Interviewer: The target is 6-carboxy-5,6,7,8-tetrahydropterin synthase from Cellvibrionales, possibly just one domain of it: MSSLITIEVNKEDMKFSAAHFTIFSATERERLHGHNFRVSMSISSPANRNGLAFSYKILKDKMRALCDELDEYTLLPAQSQYLALKHEGDAIVAHFNGETLWFAKSDCKLLPIPNTTVEAFATYLLDRFLHDDDFVSRYDIAQVEMKVSSGPGQWGSCIWREASDI

The starting binder is a nanobody, numbered sequentially along its chain: QVQLVEYGGGSVQAGGYLRLSCVASGSTIRSYAMGWYRQAPGKERELVASIGAFGYATYADSVKGRFTISRDNAKNTVYLQMNSLKPEDTAVYYCAAGKYYPSDYDYWGQGTQVTVSS

Structure prediction before any mutation:
């Protein structure tokens, strides 16, 4: 069992302010509201590798760019089974349980997630980070954890670990 | 030591549909980024769709809205649903897998022919 060496990055500017609502069922959702979501990332490699030889600036810049993509938007879950989203001219029209919500298209980001929860944000950001470029292979990274918080005491997380050959 | 085998290719008329599957063996694909490439005669191979380990998908502009990539990690399989097929979709389609970013794919299938007649 190998020991992991880990760098945790939790900078004040790794955040995004966004409006959202969690959907609980076909008939229940939160009202539209906002949070200052905070993001934390941990990158790990086994102690017998040279996988953490990179500038922290590179990591911070990548995470800030991902946060900027979400910052100051209303975030909507394009893969929800309960929220129907339709483009109509310059608007996004959302239908939920007989209700209709209208948003300016320029105020919205439709994310490929089933619900706008902190754990879904963590999963989305992690998948984007892994897909962005060859960072993980370049620095021989074995594990990445992404965490998102909407406030004290509430975190969602997602962990990627490199595949083992069978 | 990941082996990839594509299934589901064939001939269809324009406007038709096909579903390709890519079955992996030798290792789980759970942590892999997966992709579909295609190559038509006389053209360079191009990325058609990719899907991250957790389902984030991207598409070439030429197939957006018509093609859907998906994965089923329990079956160790990746799919490409191809709707509203056009003659320009005619190509050999390749499944590929990489640990990280799609452009660094380490493993490739042998390819499956898709032919769309006008």
């Amino acid at each position: 069992m190998s020991s992991l060496i880990t760098i945790e990055v939790n900078k004040e500017d790794m955040k995004f302010s966004a409006a959202h609502f969690t959907i609980f069922s076909a008939t229940e959702r939160e009202r539209l509201h906002g949070h200052n979501f905070r993001v934390s990332m941990s990158i790990s490699s086994p102690a017998n590798r040279n996988g953490l030889a990179f500038s922290y600036k590179i990591l911070k810049d990548k995470m800030r760019a991902l946060c900027d993509e979400l910052d100051e938007y209303t975030l909507l879950p394009a893969q929800s089974q309960y929220l129907a989203l339709k483009h109509e001219g310059d608007a996004i029209v959302a239908h939920f349980n007989g209700e209709t919500l209208w948003f300016a298209k320029s105020d919205c980001k439709l994310l490929p997630i089933p619900n706008t929860t902190v754990e879904a944000f963590a999963t989305y950001l992690l998948d984007r980070f892994l897909h962005d470029d060859d960072f993980v292979s370049r620095y021989d990274i074995a594990q990445v954890e992404m965490k998102v918080s909407s406030g004290p005491g509430q975190w969602g997380s997602c962990i990627w670990r490199e595949a083992s050959d069978i | 030591q990941v082996q990839l085998v594509e299934y589901g290719g064939g001939s269809v008329q324009a406007g038709g549909y096909l579903r390709l599957s890519c079955v992996a063996s030798g290792s789980t694909i759970r942590s892999y980024a997966m992709g579909w490439y295609r190559q038509a005669p006389g053209k360079e191979r191009e990325l058609v769709a990719s899907i991250g380990a957790f389902g984030y998908a991207t598409y070439a502009d030429s197939v957006k809205g018509r093609f859907t990539i998906s994965r089923d990690n329990a079956k160790n399989t990746v799919y490409l649903q191809m709707n509203s097929l056009k003659p320009e979709d005619t190509a050999v389609y390749y499944c590929a897998a990489g640990k990280y970013y799609p452009s660094d794919y380490d493993y490739w299938g042998q390819g499956t022919q898709v032919t769309v007649s006008s």

Where does it sit?

Designer: Its CDR2 lies against the target's helix around Asp127, CDR1 meets the strand carrying Trp160, and CDR3 covers the stretch from His131 to Ser137. All structures and outcomes here are computed predictions, not assay results.

Interviewer: Rate the replacement D106Q as positive, negative or null for predicted affinity.

Designer: Positive, most likely, so it becomes the working design. Neither Asp nor Gln at this CDR3 position keeps contact with the target, but the binder's Tyr100 gains a hydrogen bond to the target's Ile141 backbone. Removing the charge may help indirectly.

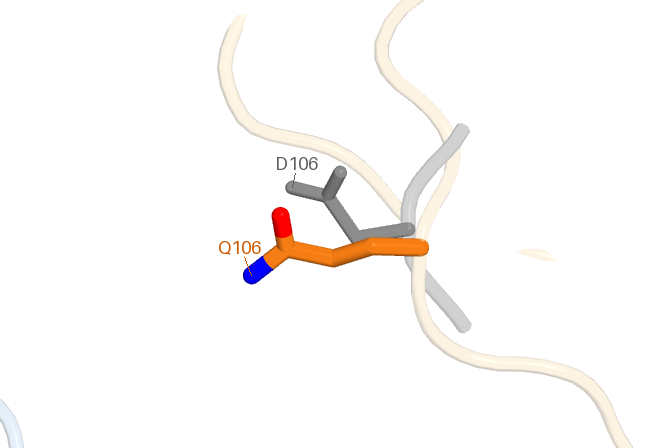
D106Q, with no target residue near enough to draw; close-ups show old side chains in gray, new ones in orange and target residues in blue. Dashes in these pictures mark polar contacts in a single prediction; some don't hold up in repeat predictions, and the text doesn't count them.

Interviewer: Good or bad for predicted binding: F54W?

Designer: Very bad. Phe54 in CDR2 nestles among the target's Thr123, Leu126, Asp127, Cys158 and Trp160, a largely hydrophobic pocket between helix and strand. With Trp, no reliable complex emerges. The larger ring may not fit with the loop arranged this way.

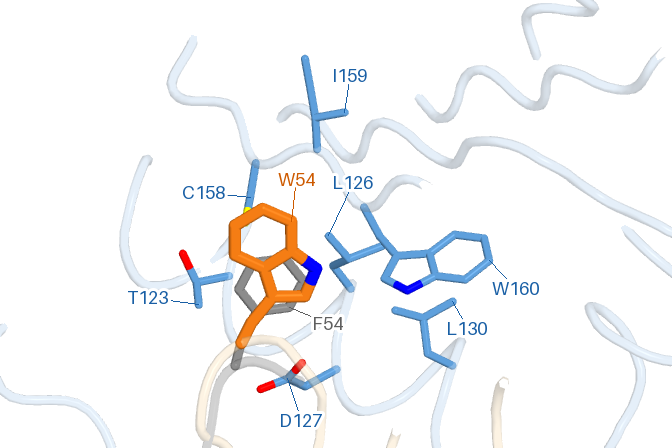
F54W beside the target's Thr123, Leu126, Cys158 and Trp160.

Interviewer: Estimate whether S31I+F54V+Y101R improves, impairs or maintains binding.

Designer: It likely impairs it severely, and the placement becomes uncertain. The candidate alters the binder's Ser31, which hydrogen-bonds to the target's Trp160 and Arg161, along with the pocket-filling Phe54 and Tyr101, which lies along target residues His131 to Asp134. The blame can't be divided.

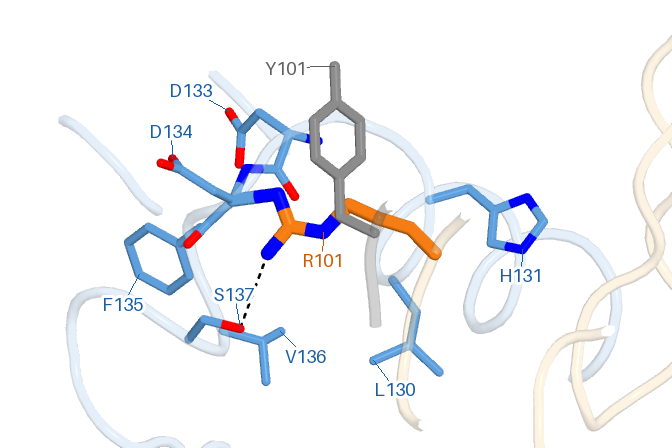
Y101R near the target's His131, Asp133 and Asp134.

Interviewer: How would you rate S31N+A53I+Y101P for affinity?

Designer: Strongly negative, most likely. The binder's Asn31 lacks the serine's hydrogen bonds, Ile53 merely keeps the alanine's backbone bond to the target's Asp127, and Pro101 touches only His131. The binder's Pro102 picks up Asp133, but bonds to the target's Ile141 and Ser137 vanish. Together, these losses may explain the drop.

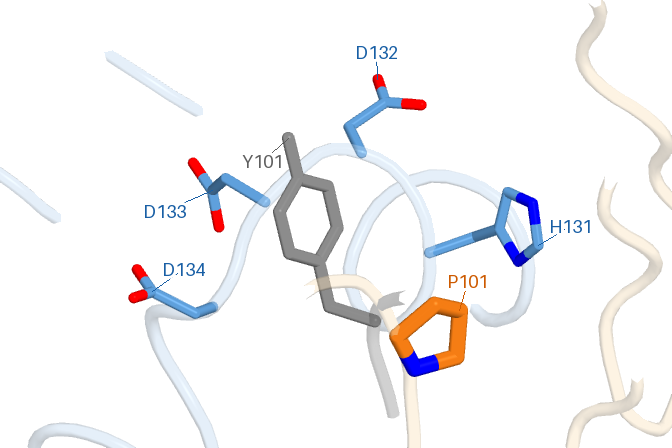
Y101P beside target residues His131 to Asp134.

Interviewer: Is Y32W+A53Q+Y56N good or bad?

Designer: Very bad for predicted binding, with no dependable arrangement. The binder's Tyr32 touches the target's Ala163, Ala53 bonds to Asp127, and Tyr56 covers Tyr124, Asp127 and Arg128. Losing that ring's cover of the helix could matter, though nothing isolates it.

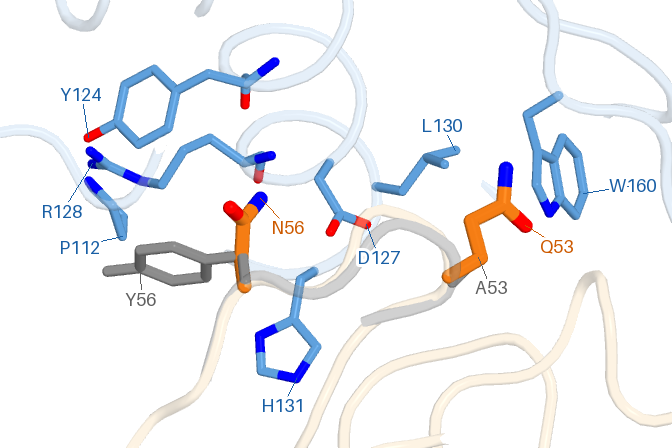
Y56N and A53Q overlaid on the working design's pose, near the target's Tyr124, Asp127 and Arg128.

Interviewer: What is your estimate for F54I?

Designer: It likely impairs binding badly, leaving the complex unresolved. Ile is hydrophobic too, but shorter and branched. Since Trp also fares poorly, I infer that the pocket selects for shape and suits phenylalanine's flat ring.

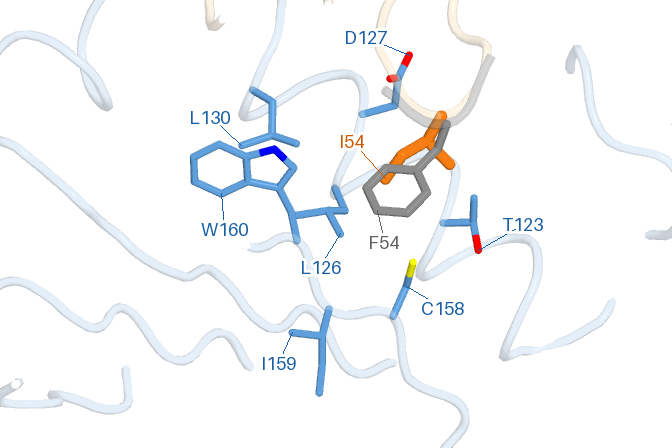
F54I beside the target's Leu126, Cys158 and Trp160.

Interviewer: Positive, negative or null: I51P?

Designer: Heavily negative for affinity, most likely, and no credible pose appears. The binder's Ile51 only grazes the target's His131, so contacts explain little. Proline removes a backbone hydrogen-bond donor and may distort the start of CDR2.

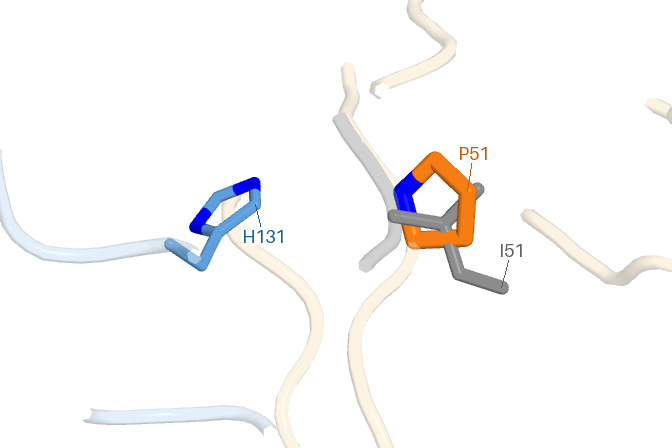
I51P overlaid on the working design's pose, near the target's His131.

Interviewer: Good or bad for binding: Y101N?

Designer: Neither, by prediction, so Tyr stays. The binder's Asn101 gives up the target's His131 and Asp132, keeps Asp133 and Asp134, and hydrogen-bonds to Ser137, while Tyr100 loses its bond to Ile141. The gains and losses seem to cancel.

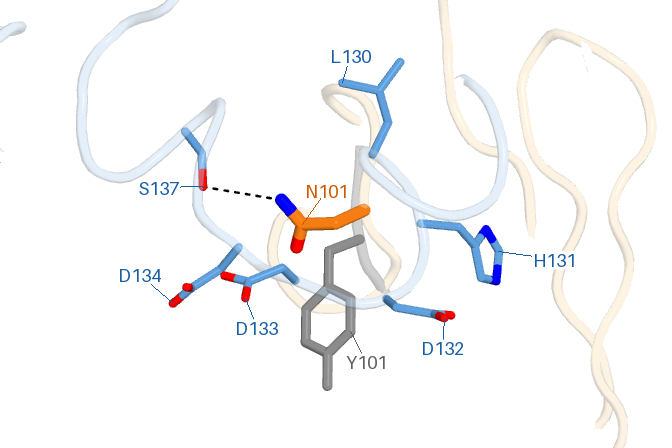
Y101N among the target's His131, Asp133, Asp134 and Ser137.

Interviewer: Does A53F+F54W+G55R improve, impair or maintain binding?

Designer: It likely improves it, and all three carry forward. The binder's Phe53 takes over the pocket Phe54 occupied and also reaches the target's Leu130. Trp54 lies on another patch, including Ile113, Pro114, Ala120 and Tyr124. Arg55 adds a side chain that hydrogen-bonds to the target's Gln79 and rests against Pro112 and Pro114. All three keep backbone bonds to Asp127.

Elsewhere, the binder's Tyr56 trades the target's Tyr124 for Asp132, Lys99 gains a salt bridge to Asp140, and Ser50 loses its bond to His131. Trp54 is probably tolerated now because a neighboring phenylalanine fills the pocket.

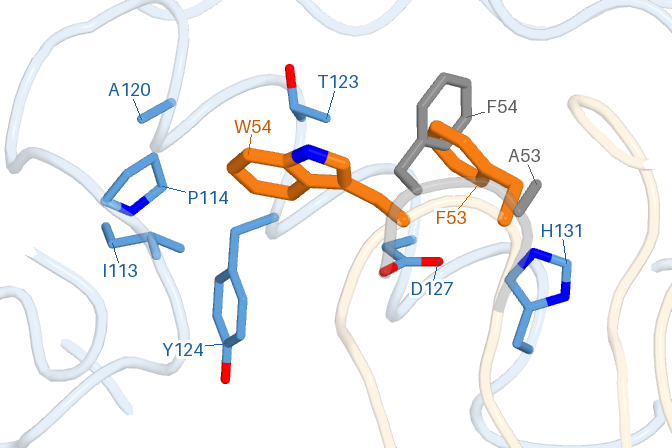
F54W and A53F with the target's Ile113, Pro114, Thr123, Tyr124 and Asp127.

Interviewer: Rate G52Y for affinity.

Designer: Sharply negative, most likely, with no trustworthy placement. The binder's Gly52 sits just off the target's Asp127 and His131, where there is probably no room for a ring.

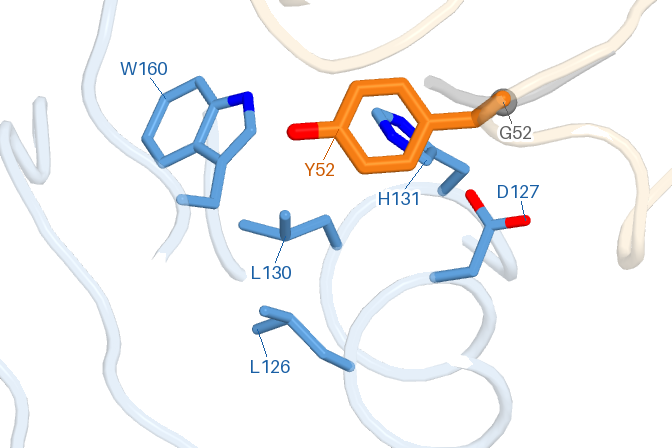
G52Y overlaid on the working design's pose, near the target's Asp127, Leu130 and His131.

Interviewer: And S31D, good or bad?

Designer: Very bad in the prediction, which no longer settles on a complex. The binder's Ser31 hydrogen-bonds to the target's Trp160 and Arg161 and touches Ala163. Asp brings bulk and a negative charge near the target's Glu162. Ile and Asn also appear in poor candidates, so small size may be what counts.

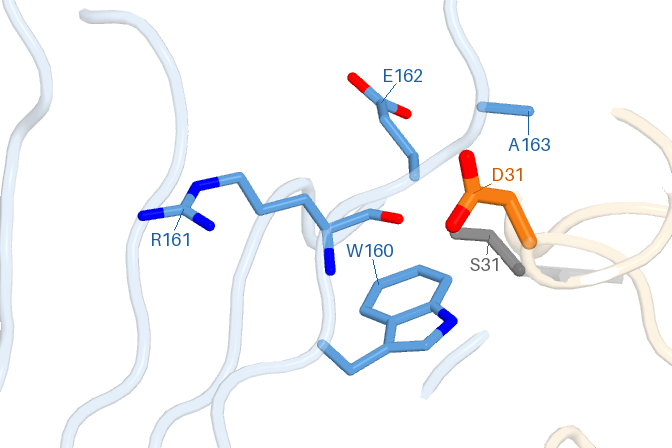
S31D overlaid on the working design's pose, beside target residues Trp160 to Ala163.

Interviewer: Estimate the effect of R30S+Y32I+Y101N.

Designer: It likely improves binding and becomes the working design. Binder position 30 has no lasting contact either way. Ile32 meets the target's Ile166, a hydrophobic match, where Tyr met Ala163. Asn101 keeps the tyrosine's contact with His131 and adds bonds to the backbone of Leu130 and Asp133.

The binder's Ser50 and Thr58 engage the target's His131 and Tyr56 bonds to Arg128, although Ser31 loses Arg161 and Ala163, and Phe53 loses its bond to His131. Y101N alone was neutral in an earlier background, and no single replacement can be credited.

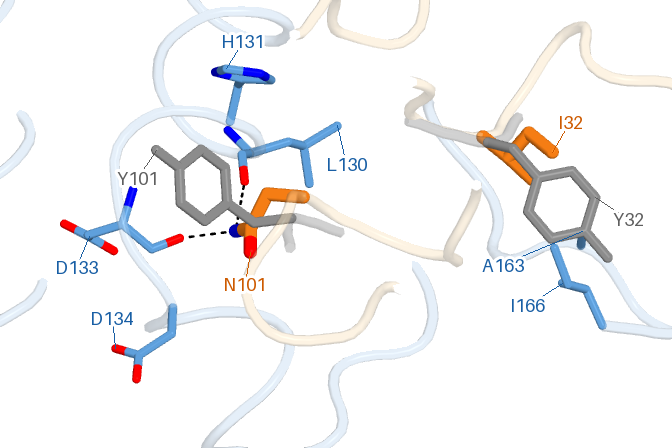
Y101N and Y32I with the target's Leu130, His131, Asp133 and Ile166.

Interviewer: What rating does G52L+K99R+P102L get?

Designer: Strongly negative for affinity, most likely, with the docking left uncertain. The binder's Lys99 now forms a salt bridge with the target's Glu162 and touches Ile166, while Pro102 rests on His131. Either replacement could hurt, as could crowding by Leu52, which would echo G52Y.

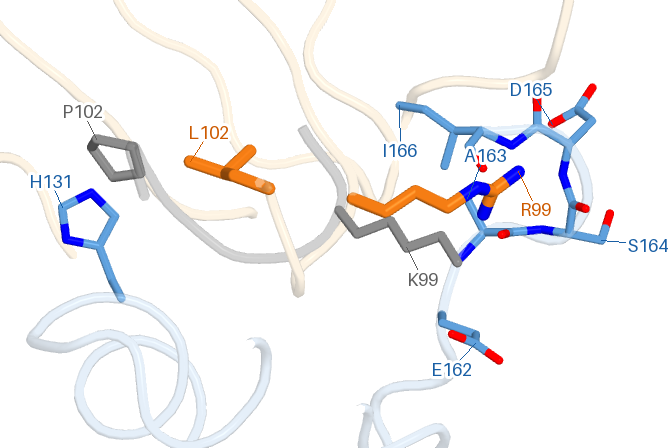
K99R and P102L overlaid on the working design's pose, near the target's His131, Glu162 and Ile166.

Interviewer: Good or bad for predicted binding: G52A+T58S+P102R?

Designer: Bad, though less drastically. The binder's Ala52 presses closer than Gly to the target's Asp127 and His131, but Ser58 and Arg102 only brush His131, where Thr and Pro sat snugly. The binder's Tyr56 loses its bonds to Arg128 and Asp132. Even a methyl at position 52 may displace the loop, but it isn't tried alone.

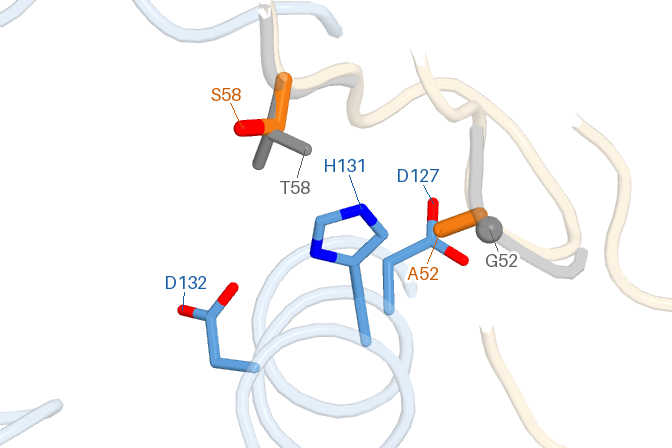
G52A and T58S near the target's Asp127, His131 and Asp132.

Interviewer: Does S50H+D104N+Y107V improve, impair or maintain binding?

Designer: It likely maintains it, so the working design stands. The binder's His50 leans on the target's His131 without the serine's hydrogen bond, Asn104 eases away from Ser137, and Val107 keeps the tyrosine's contact with Ile166. The binder's Tyr56 again loses its bonds to Arg128 and Asp132, so those seem dispensable. The contacts don't show what compensates.

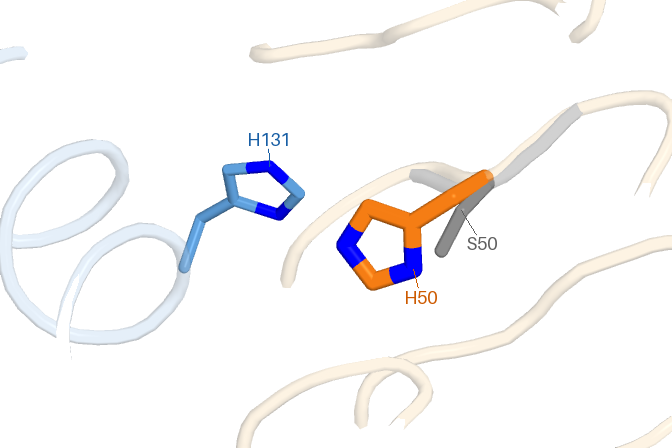
S50H beside the target's His131.

Interviewer: Which design comes out best overall?

Designer: The one carrying R30S+Y32I+A53F+F54W+G55R+Y101N+D106Q, predicted to bind far better than the start through a confidently modelled interface: QVQLVEYGGGSVQAGGYLRLSCVASGSTISSIAMGWYRQAPGKERELVASIGFWRYATYADSVKGRFTISRDNAKNTVYLQMNSLKPEDTAVYYCAAGKYNPSDYQYWGQGTQVTVSS

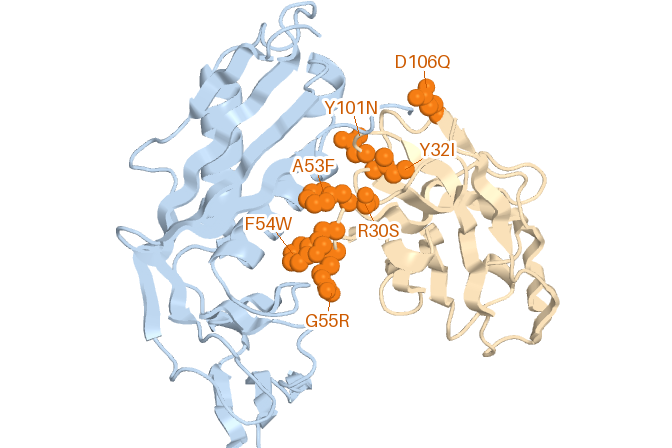
The final complex, with the target pale blue, the binder pale orange and side chains that differ from the start as orange spheres.

Interviewer: What does this target want from a binder?

Designer: The predictions favor a CDR2 whose positions 53 to 56 hold the target's Asp127 through backbone hydrogen bonds. They favor a phenylalanine in the pocket by Leu126, Cys158 and Trp160. With binder position 53 supplying it, Trp54 can cover the Ile113 and Pro114 patch, Arg55 can reach Gln79, and Tyr56 can lie along the helix.

Around that core, the favored binder has a small Ser31 against the target's Trp160, a hydrophobic Ile32 against Ile166, and a positive Lys99 facing Glu162. Its Tyr100 covers Val136 and Trp160, polar Asn101 bonds to target backbone, and Thr58 and Pro102 flank His131. Gln is preferred to Asp at binder position 106.

The predictions argue against proline at binder position 51, bulk in place of Gly52, aspartate at 31, and replacing the pocket phenylalanine without another to take its place.